The target is the flagellar basal body rod protein FlgB from Pseudoalteromonas.

Target sequence: MSDLLSIEALRLSMNIAATQQRLALENIASHSISNAGSQRADFSTLLAEVNALPAEQRAQVISNLSSQWQEVESSYIQQSHKKATLDEEVALSMKASGSYRKLAEVLNRKLGLMNLAISGGKR

Starting minibinder sequence: MLKEIAKELEKVIEELQKEINKLIDKEEELKRNGSSDDAREELKELIKELKKLIKILQKIKKEIEKA

Folding the sequences together gives this model.
């Protein structure tokens, strides 16, 4: 299956969104202090590689990535040549926070369904 | 795997709390400097959304720890 609905796929997606959220928040905090370009992360290559994997291997590879996320993310963070405006950084933070929240809600729903099944509930 | 997810959620919660404090300080700086109401209002809304996110994550982390 090439389906990425597993909890492991949610972990990776949440890590990605959290990194992008953190970078935008840090850019806001430093905005009036530094003329340095905004920090950005581009995970498109990573996602393409994961999506190209056979479904059998995908969950384990994603789990390994999530377990080592702090080290993995550092390879995809770049300092842009351009400094984004404060408004742009706020918008990016809102988008990343919204994405992270949606993913967290999906995770919670999956965990709730697992608990219902374990309890032998009437459903 | 569930213990790892709970640790990852806790790390994000702690980071968000730190970032919220920085954003509150930034909002106060903008107020003192007479910056536009639009920029300050957007920052207040962001802080509000991050606080809501923290509450959601704390709830999910608690559910994971019960399992």
């Amino acid at each position: 299956m090439s389906d990425l609905l597993s909890i492991e796929a949610l972990r990776l997606s949440m890590n990605i969104a959290a990194t992008q959220q953190r970078l935008a928040l840090e850019n806001i905090a430093s905005h009036s202090i530094s003329n340095a370009g905004s920090q950005r992360a581009d995970f498109s290559t990573l996602l393409a590689e994961v999506n190209a994997l056979p479904a059998e291997q995908r969950a384990q590879v994603i789990s390994n990535l999530s377990s080592q996320w702090q080290e993995v993310e550092s390879s995809y963070i770049q300092q842009s040549h351009k400094k984004a405006t404060l408004d742009e950084e706020v918008a990016l933070s809102m988008k990343a926070s919204g994405s992270y929240r949606k993913l967290a809600e999906v995770l919670n729903r999956k965990l709730g369904l697992m608990n219902l099944a374990i309890s032998g509930g009437k459903r | 795997m569930l213990k790892e997810i709970a640790k990852e959620l806790e790390k994000v919660i702690e980071e968000l709390q730190k970032e919220i404090n920085k954003l509150i300080d930034k909002e106060e700086e903008l107020k003192r400097n007479g910056s536009s109401d639009d920029a300050r209002e957007e920052l207040k809304e962001l802080i509000k959304e991050l606080k809501k996110l923290i509450k959601i994550l704390q709830k999910i982390k608690k559910e994971i720890e019960k399992a």

All structures and outcomes here are computed predictions, and none has been confirmed by experiment.

## Round 1: L46R

L46, on the binder's second helix, rests against target S93 and M94. Given L46R, the variant is expected to bind far less well than the running best, for now the starting design. No reliable bound arrangement emerges. Arginine probably brings too much length and charge to a spot that suits a compact hydrocarbon.

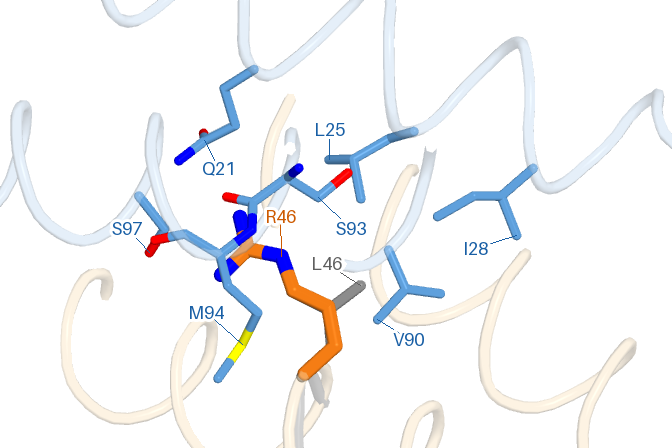
L46R overlaid on the earlier design's pose, with the old side chain gray, the new one orange and target residues, including L25, S93 and M94, blue. Throughout, dashed lines are the polar contacts of just the one model drawn; the text goes by what most predictions agree on, which may be fewer bonds.

## Round 2: L43W

L43W enlarges a second-helix leucine that only grazes target I28 and V90. Predicted binding trails the running best by a wide margin, and the binder's placement becomes uncertain. Light contact need not mean spare room: the indole may crowd the target or the binder's own helices.

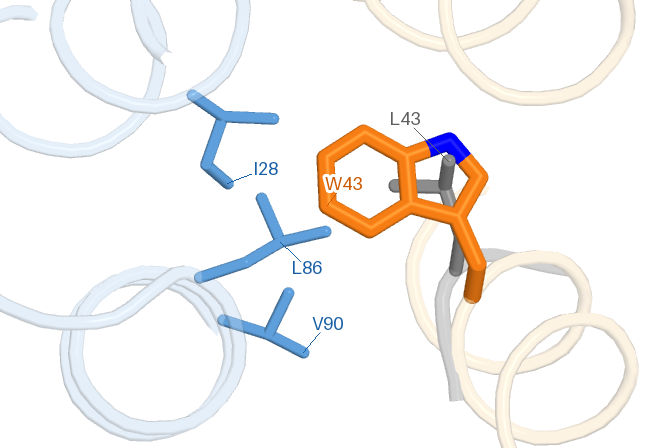
L43W overlaid on the earlier pose, beside target I28, L86 and V90.

## Round 3: A39Y

Binder A39, early in the second helix, just reaches target D87. The edit is A39Y, and the predicted verdict is destabilizing for binding. The complex is too uncertain to read contacts from, but a long, rigid aromatic side chain may be hard to accommodate here.

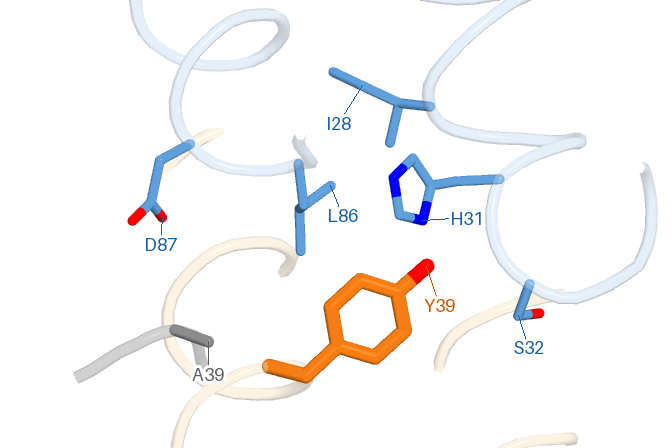
A39Y with target I28, H31, S32, L86 and D87.

## Round 4: E49L

Binder E49 lies against target M94 from the second helix. With E49L, the variant is expected to fall well short of the running best, and it has no dependable pose. Leucine beside methionine sounds reasonable, but target R101 is also nearby, so the lost negative charge may matter.

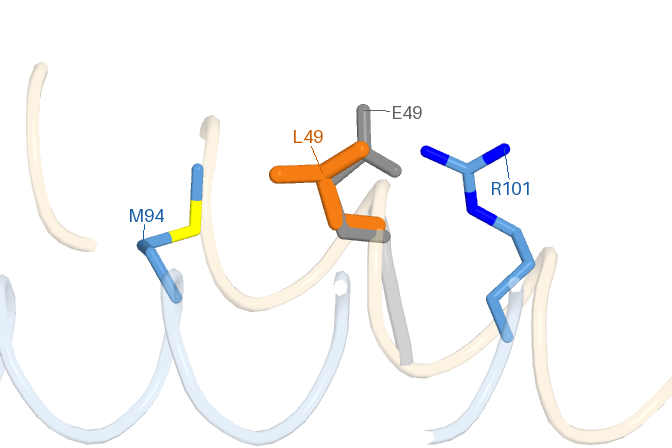
E49L overlaid on the earlier pose, near target M94 and R101.

## Round 5: M1N, K11S and E63T

The binder's N-terminal M1 touches target I7 and E8, its first-helix K11 hydrogen-bonds to target Q70, and its second-helix E63 brushes target N115. Modelled binding with M1N, K11S and E63T lags far behind the running best. No clear docking remains. Losing the methionine packing or the hydrogen bond could contribute, but the edits cannot be separated.

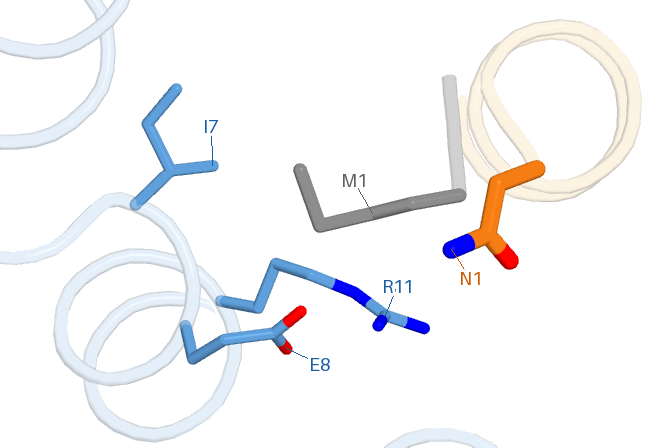
M1N overlaid on the earlier pose, with target I7, E8 and R11.

## Round 6: L53E

L53E puts an acid midway along the second helix, where leucine leans on target Y100 and R101. The edit is predicted to weaken binding, and the pose is unresolved. Glutamate could in principle pair with that arginine, but nonpolar cover for the tyrosine ring and the arginine's stem seems to be worth more.

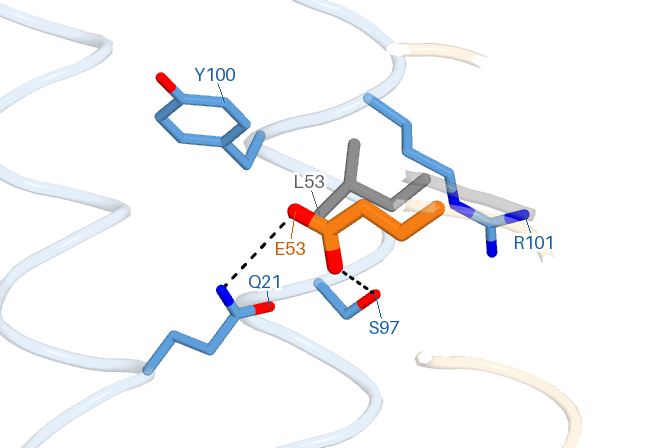
L53E among target Q21, S97, Y100 and R101.

## Round 7: L46V

L46V keeps a hydrophobic side chain against target S93 and M94 but shortens it by a carbon. Given this edit, binding is expected to fall far below the running best. The binder finds no convincing placement. Hydrophobicity alone appears insufficient, perhaps because valine lacks leucine's reach and is less comfortable in a helix.

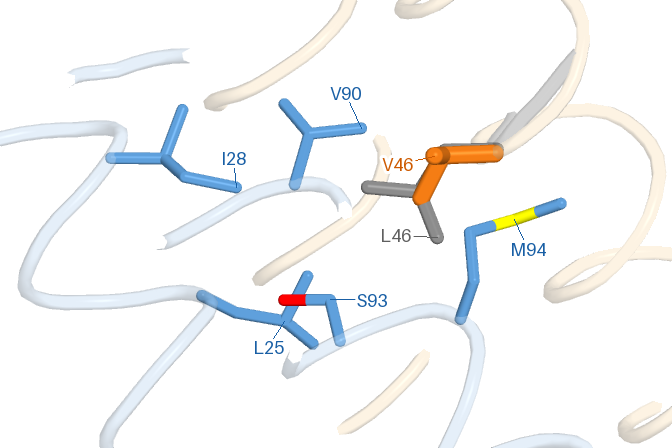
L46V overlaid on the earlier pose, facing target L25, S93 and M94.

## Round 8: K22I, L50I and L53I

K22I replaces a first-helix lysine touching target A29. On the second helix, L50I alters a contact with target L25, and L53I those with target Y100 and R101. Predicted binding resembles that of the running best, and the edits are not kept.

Binder I22 now meets target L25, while I50 only skims target Q21 and S97. Binder I53 retains the leucine's partners and adds target S97. Elsewhere, binder I56 gains target A104 and E105, and binder I60 gains target L107. Binder V12 loses target Y100, and binder E19 is no longer near the like-charged target E26. Gains and losses plausibly cancel, so no single edit can be called neutral.

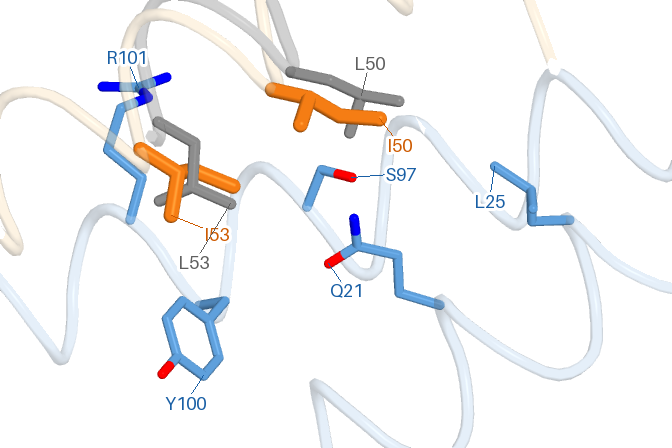
L53I and L50I with target Q21, L25, S97, Y100 and R101.

## Round 9: L46I

L46I swaps the leucine on target S93 and M94 for its isomer. The computed verdict is strongly destabilizing for binding, with no trustworthy pose. Volume is unchanged, but the branch moves next to the backbone. Taken with arginine and valine, this suggests that the site depends on leucine's particular shape.

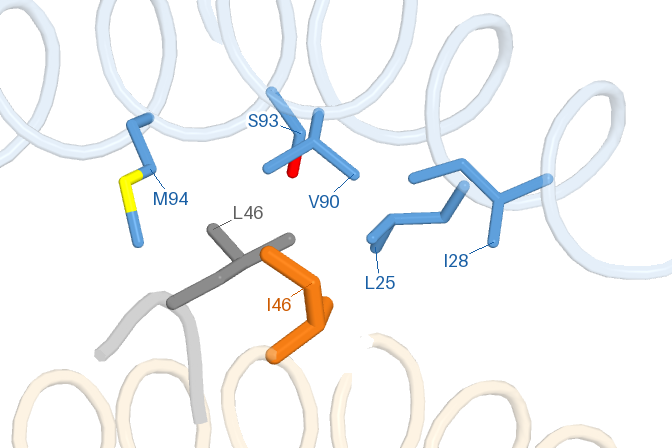
L46I with target L25, I28, V90, S93 and M94.

## Round 10: E4G, K18R and E42R

On the first helix, E4G removes a salt bridge to target R11, and K18R changes a residue with no consistent target contact. On the second, E42R replaces a glutamate close to another acid, target D87. Given these edits, the variant is expected to far surpass the running best in binding, and all three are carried forward.

Binder R42 packs against target D87 and forms a salt bridge with it. Binder G4 hardly reaches target R11, and binder R18 still has no steady partner. Binder L30 also gains target L86, and binder E45 gains target M94. Turning repulsion into attraction is the likeliest explanation, although no variant tests E42R alone.

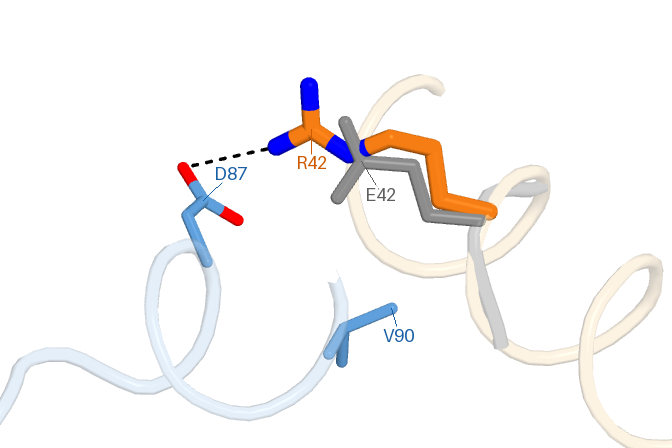
E42R beside target D87 and V90.

## Round 11: M1W, K22D and E49Q

In the new running best, binder M1 touches target L4, I7 and E8, and binder K22 touches target A29. Binder E49 lies on target M94 and makes a salt bridge with target R101. With M1W, K22D and E49Q, predicted binding drops far behind, and the docking is uncertain. Glutamine cannot keep the salt bridge, aspartate is poor in helices, and tryptophan is bulky; any of these could be responsible.

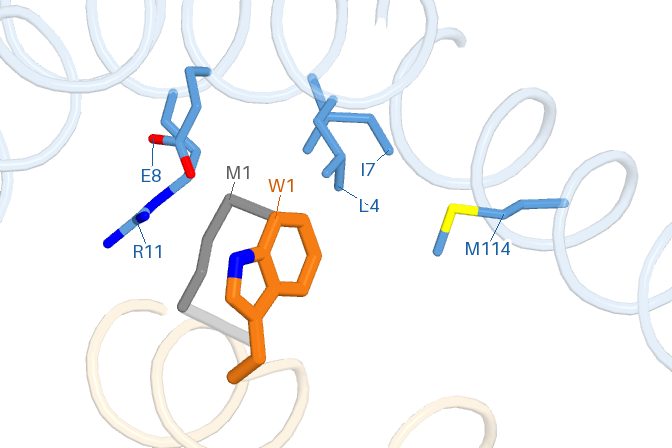
M1W with target L4, I7, E8, R11 and M114.

## Round 12: L30F

L30F enlarges the leucine late in the first helix that contacts target L86. The edit is predicted to be severely destabilizing for binding. Yet F30 still meets that residue, binder I5 gains target L107, and binder K26 packs against target A29 and hydrogen-bonds to its backbone. These contacts do not explain the loss.

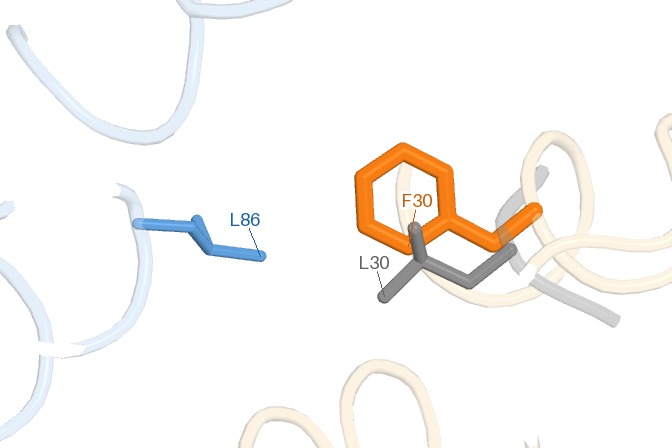
L30F next to target L86.

## Round 13: N33E, L53D and I56F

N33E changes a first-helix residue with no lasting target contact. L53D replaces the leucine on target Y100 and R101, and I56F enlarges its second-helix neighbor, which also touches R101. Given all three, binding is expected to fall far short of the running best. No credible pose results. Aspartate at 53 echoes the unfavorable glutamate there, though the other edits may share the blame.

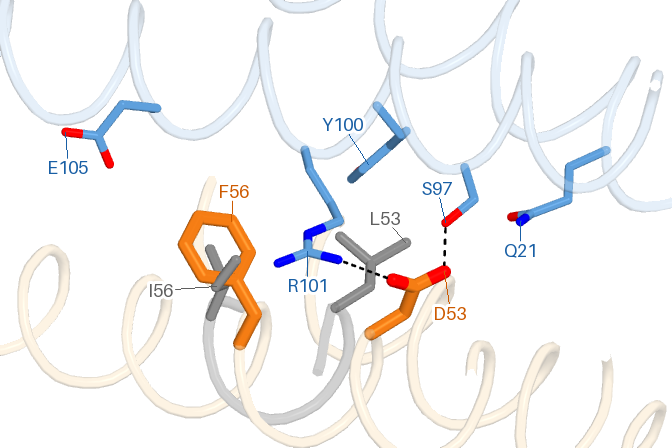
L53D and I56F with target S97, Y100, R101 and E105.

## Round 14: L50E

L50E introduces a charge where the binder's leucine meets target L25. Computed binding is much weaker than for the running best, and the binder has no settled position. The probable cost is stripping water from a carboxylate beside a nonpolar side chain that offers nothing in return.

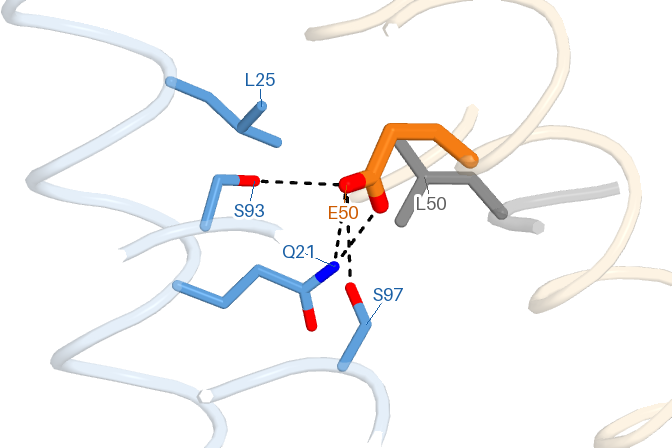
L50E among target Q21, L25, S93 and S97.

## Round 15: G4N, V12I and L30I

Along the binder's first helix, G4 grazes target R11, V12 touches target Y100, and L30 touches target L86. The edits are G4N, V12I and L30I, and the predicted verdict is a large loss of binding. Without a reliable pose, the cause stays open. Even the conservative isoleucine swaps could disturb close packing.

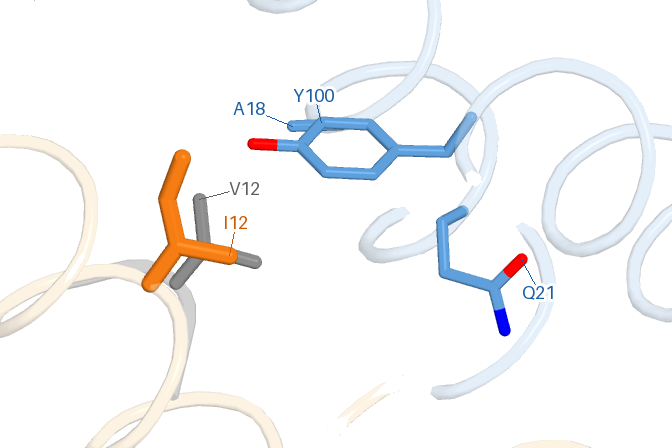
V12I with target A18, Q21 and Y100.

## Round 16: L46R

L46R returns on the updated binder, where L46 contacts target L25 as well as S93 and M94. The variant is again expected to bind far less well than the running best, with no well-defined complex. The edits adopted elsewhere apparently do nothing to make this site accept a long, charged side chain.

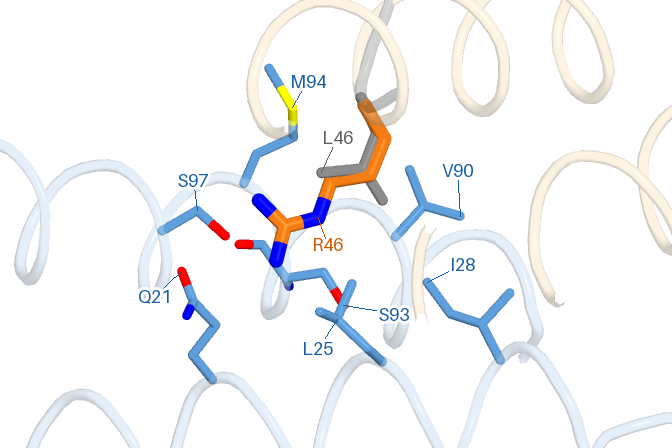
L46R overlaid on the earlier pose, with target L25, V90, S93 and M94.

## Round 17: E63M

E63M sits near the end of the second helix, where glutamate has no steady target contact in the running best. Predicted binding surpasses that of the running best, and the edit is kept. Binder M63 now lies against target L111. A flexible, nonpolar side chain probably extends the hydrophobic interface in a way the acid could not.

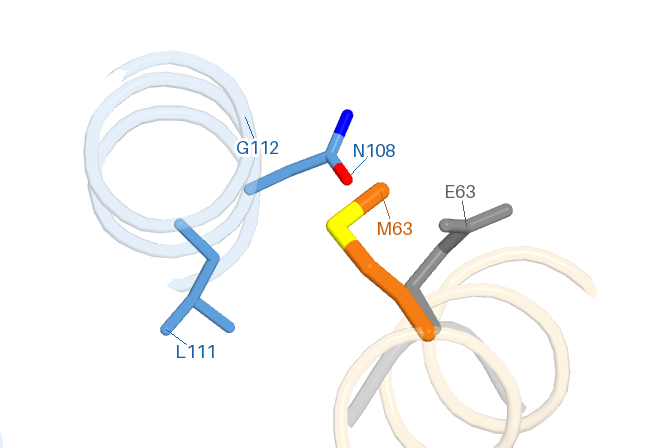
E63M with target N108, L111 and G112.

## Round 18: A39L

A39L revisits the alanine that lightly touches target D87. The modelled verdict is stabilizing for binding, and this edit is also kept. Binder L39 packs against target L86 and D87. Since tyrosine was unfavorable here, albeit in the starting design, the space seems to suit a medium aliphatic side chain better than a large ring.

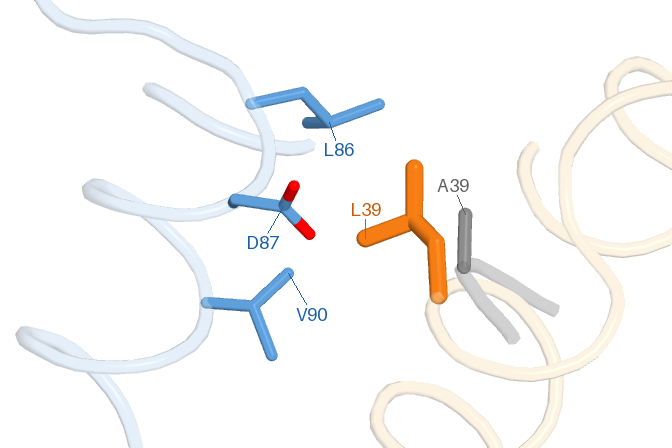
A39L with target L86, D87 and V90.

## What FlgB wants from a binder

The best design overall carries E4G, K18R, A39L, E42R and E63M. It is predicted to bind far better than the starting design, with a confidently modelled interface.

Final sequence: MLKGIAKELEKVIEELQREINKLIDKEEELKRNGSSDDLRERLKELIKELKKLIKILQKIKKMIEKA

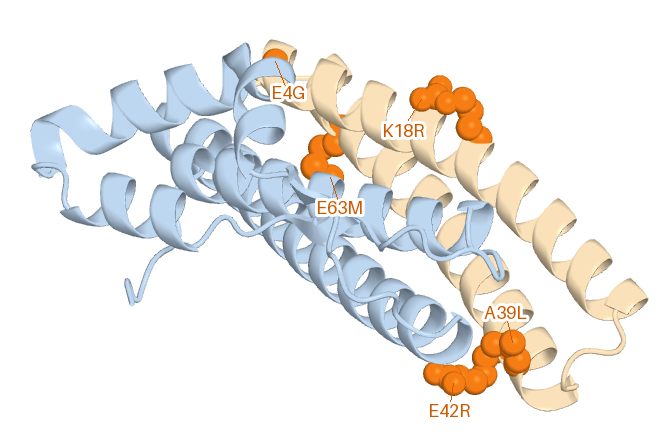
The whole final complex, with the target pale blue, the binder pale orange and side chains that differ from the start as orange spheres.

The predictions favor a mostly aliphatic stripe along the binder's second helix. At its center, binder L46 meets target L25, S93 and M94, and leucine is preferred over every replacement tried. Binder L50, on target L25, and binder L53, on target Y100 and R101, should stay nonpolar. Binder I56, L57, I60 and I64 continue the stripe toward target L111. From the first helix, binder V12, L23 and L30 add packing, and binder E8 pairs with target R11, though most of these supporting positions are not tested individually.

At the ends of the stripe, the predictions reward moderate hydrophobic additions: leucine at binder position 39 against target L86, and methionine at 63 against target L111. They also favor keeping binder E49 near target R101 and, on the evidence of a combined edit, placing arginine at 42 opposite target D87. They disfavor charge at binder positions 46, 50 and 53, branching next to the backbone at 46, and the aromatic replacements tried at 30, 39 and 43.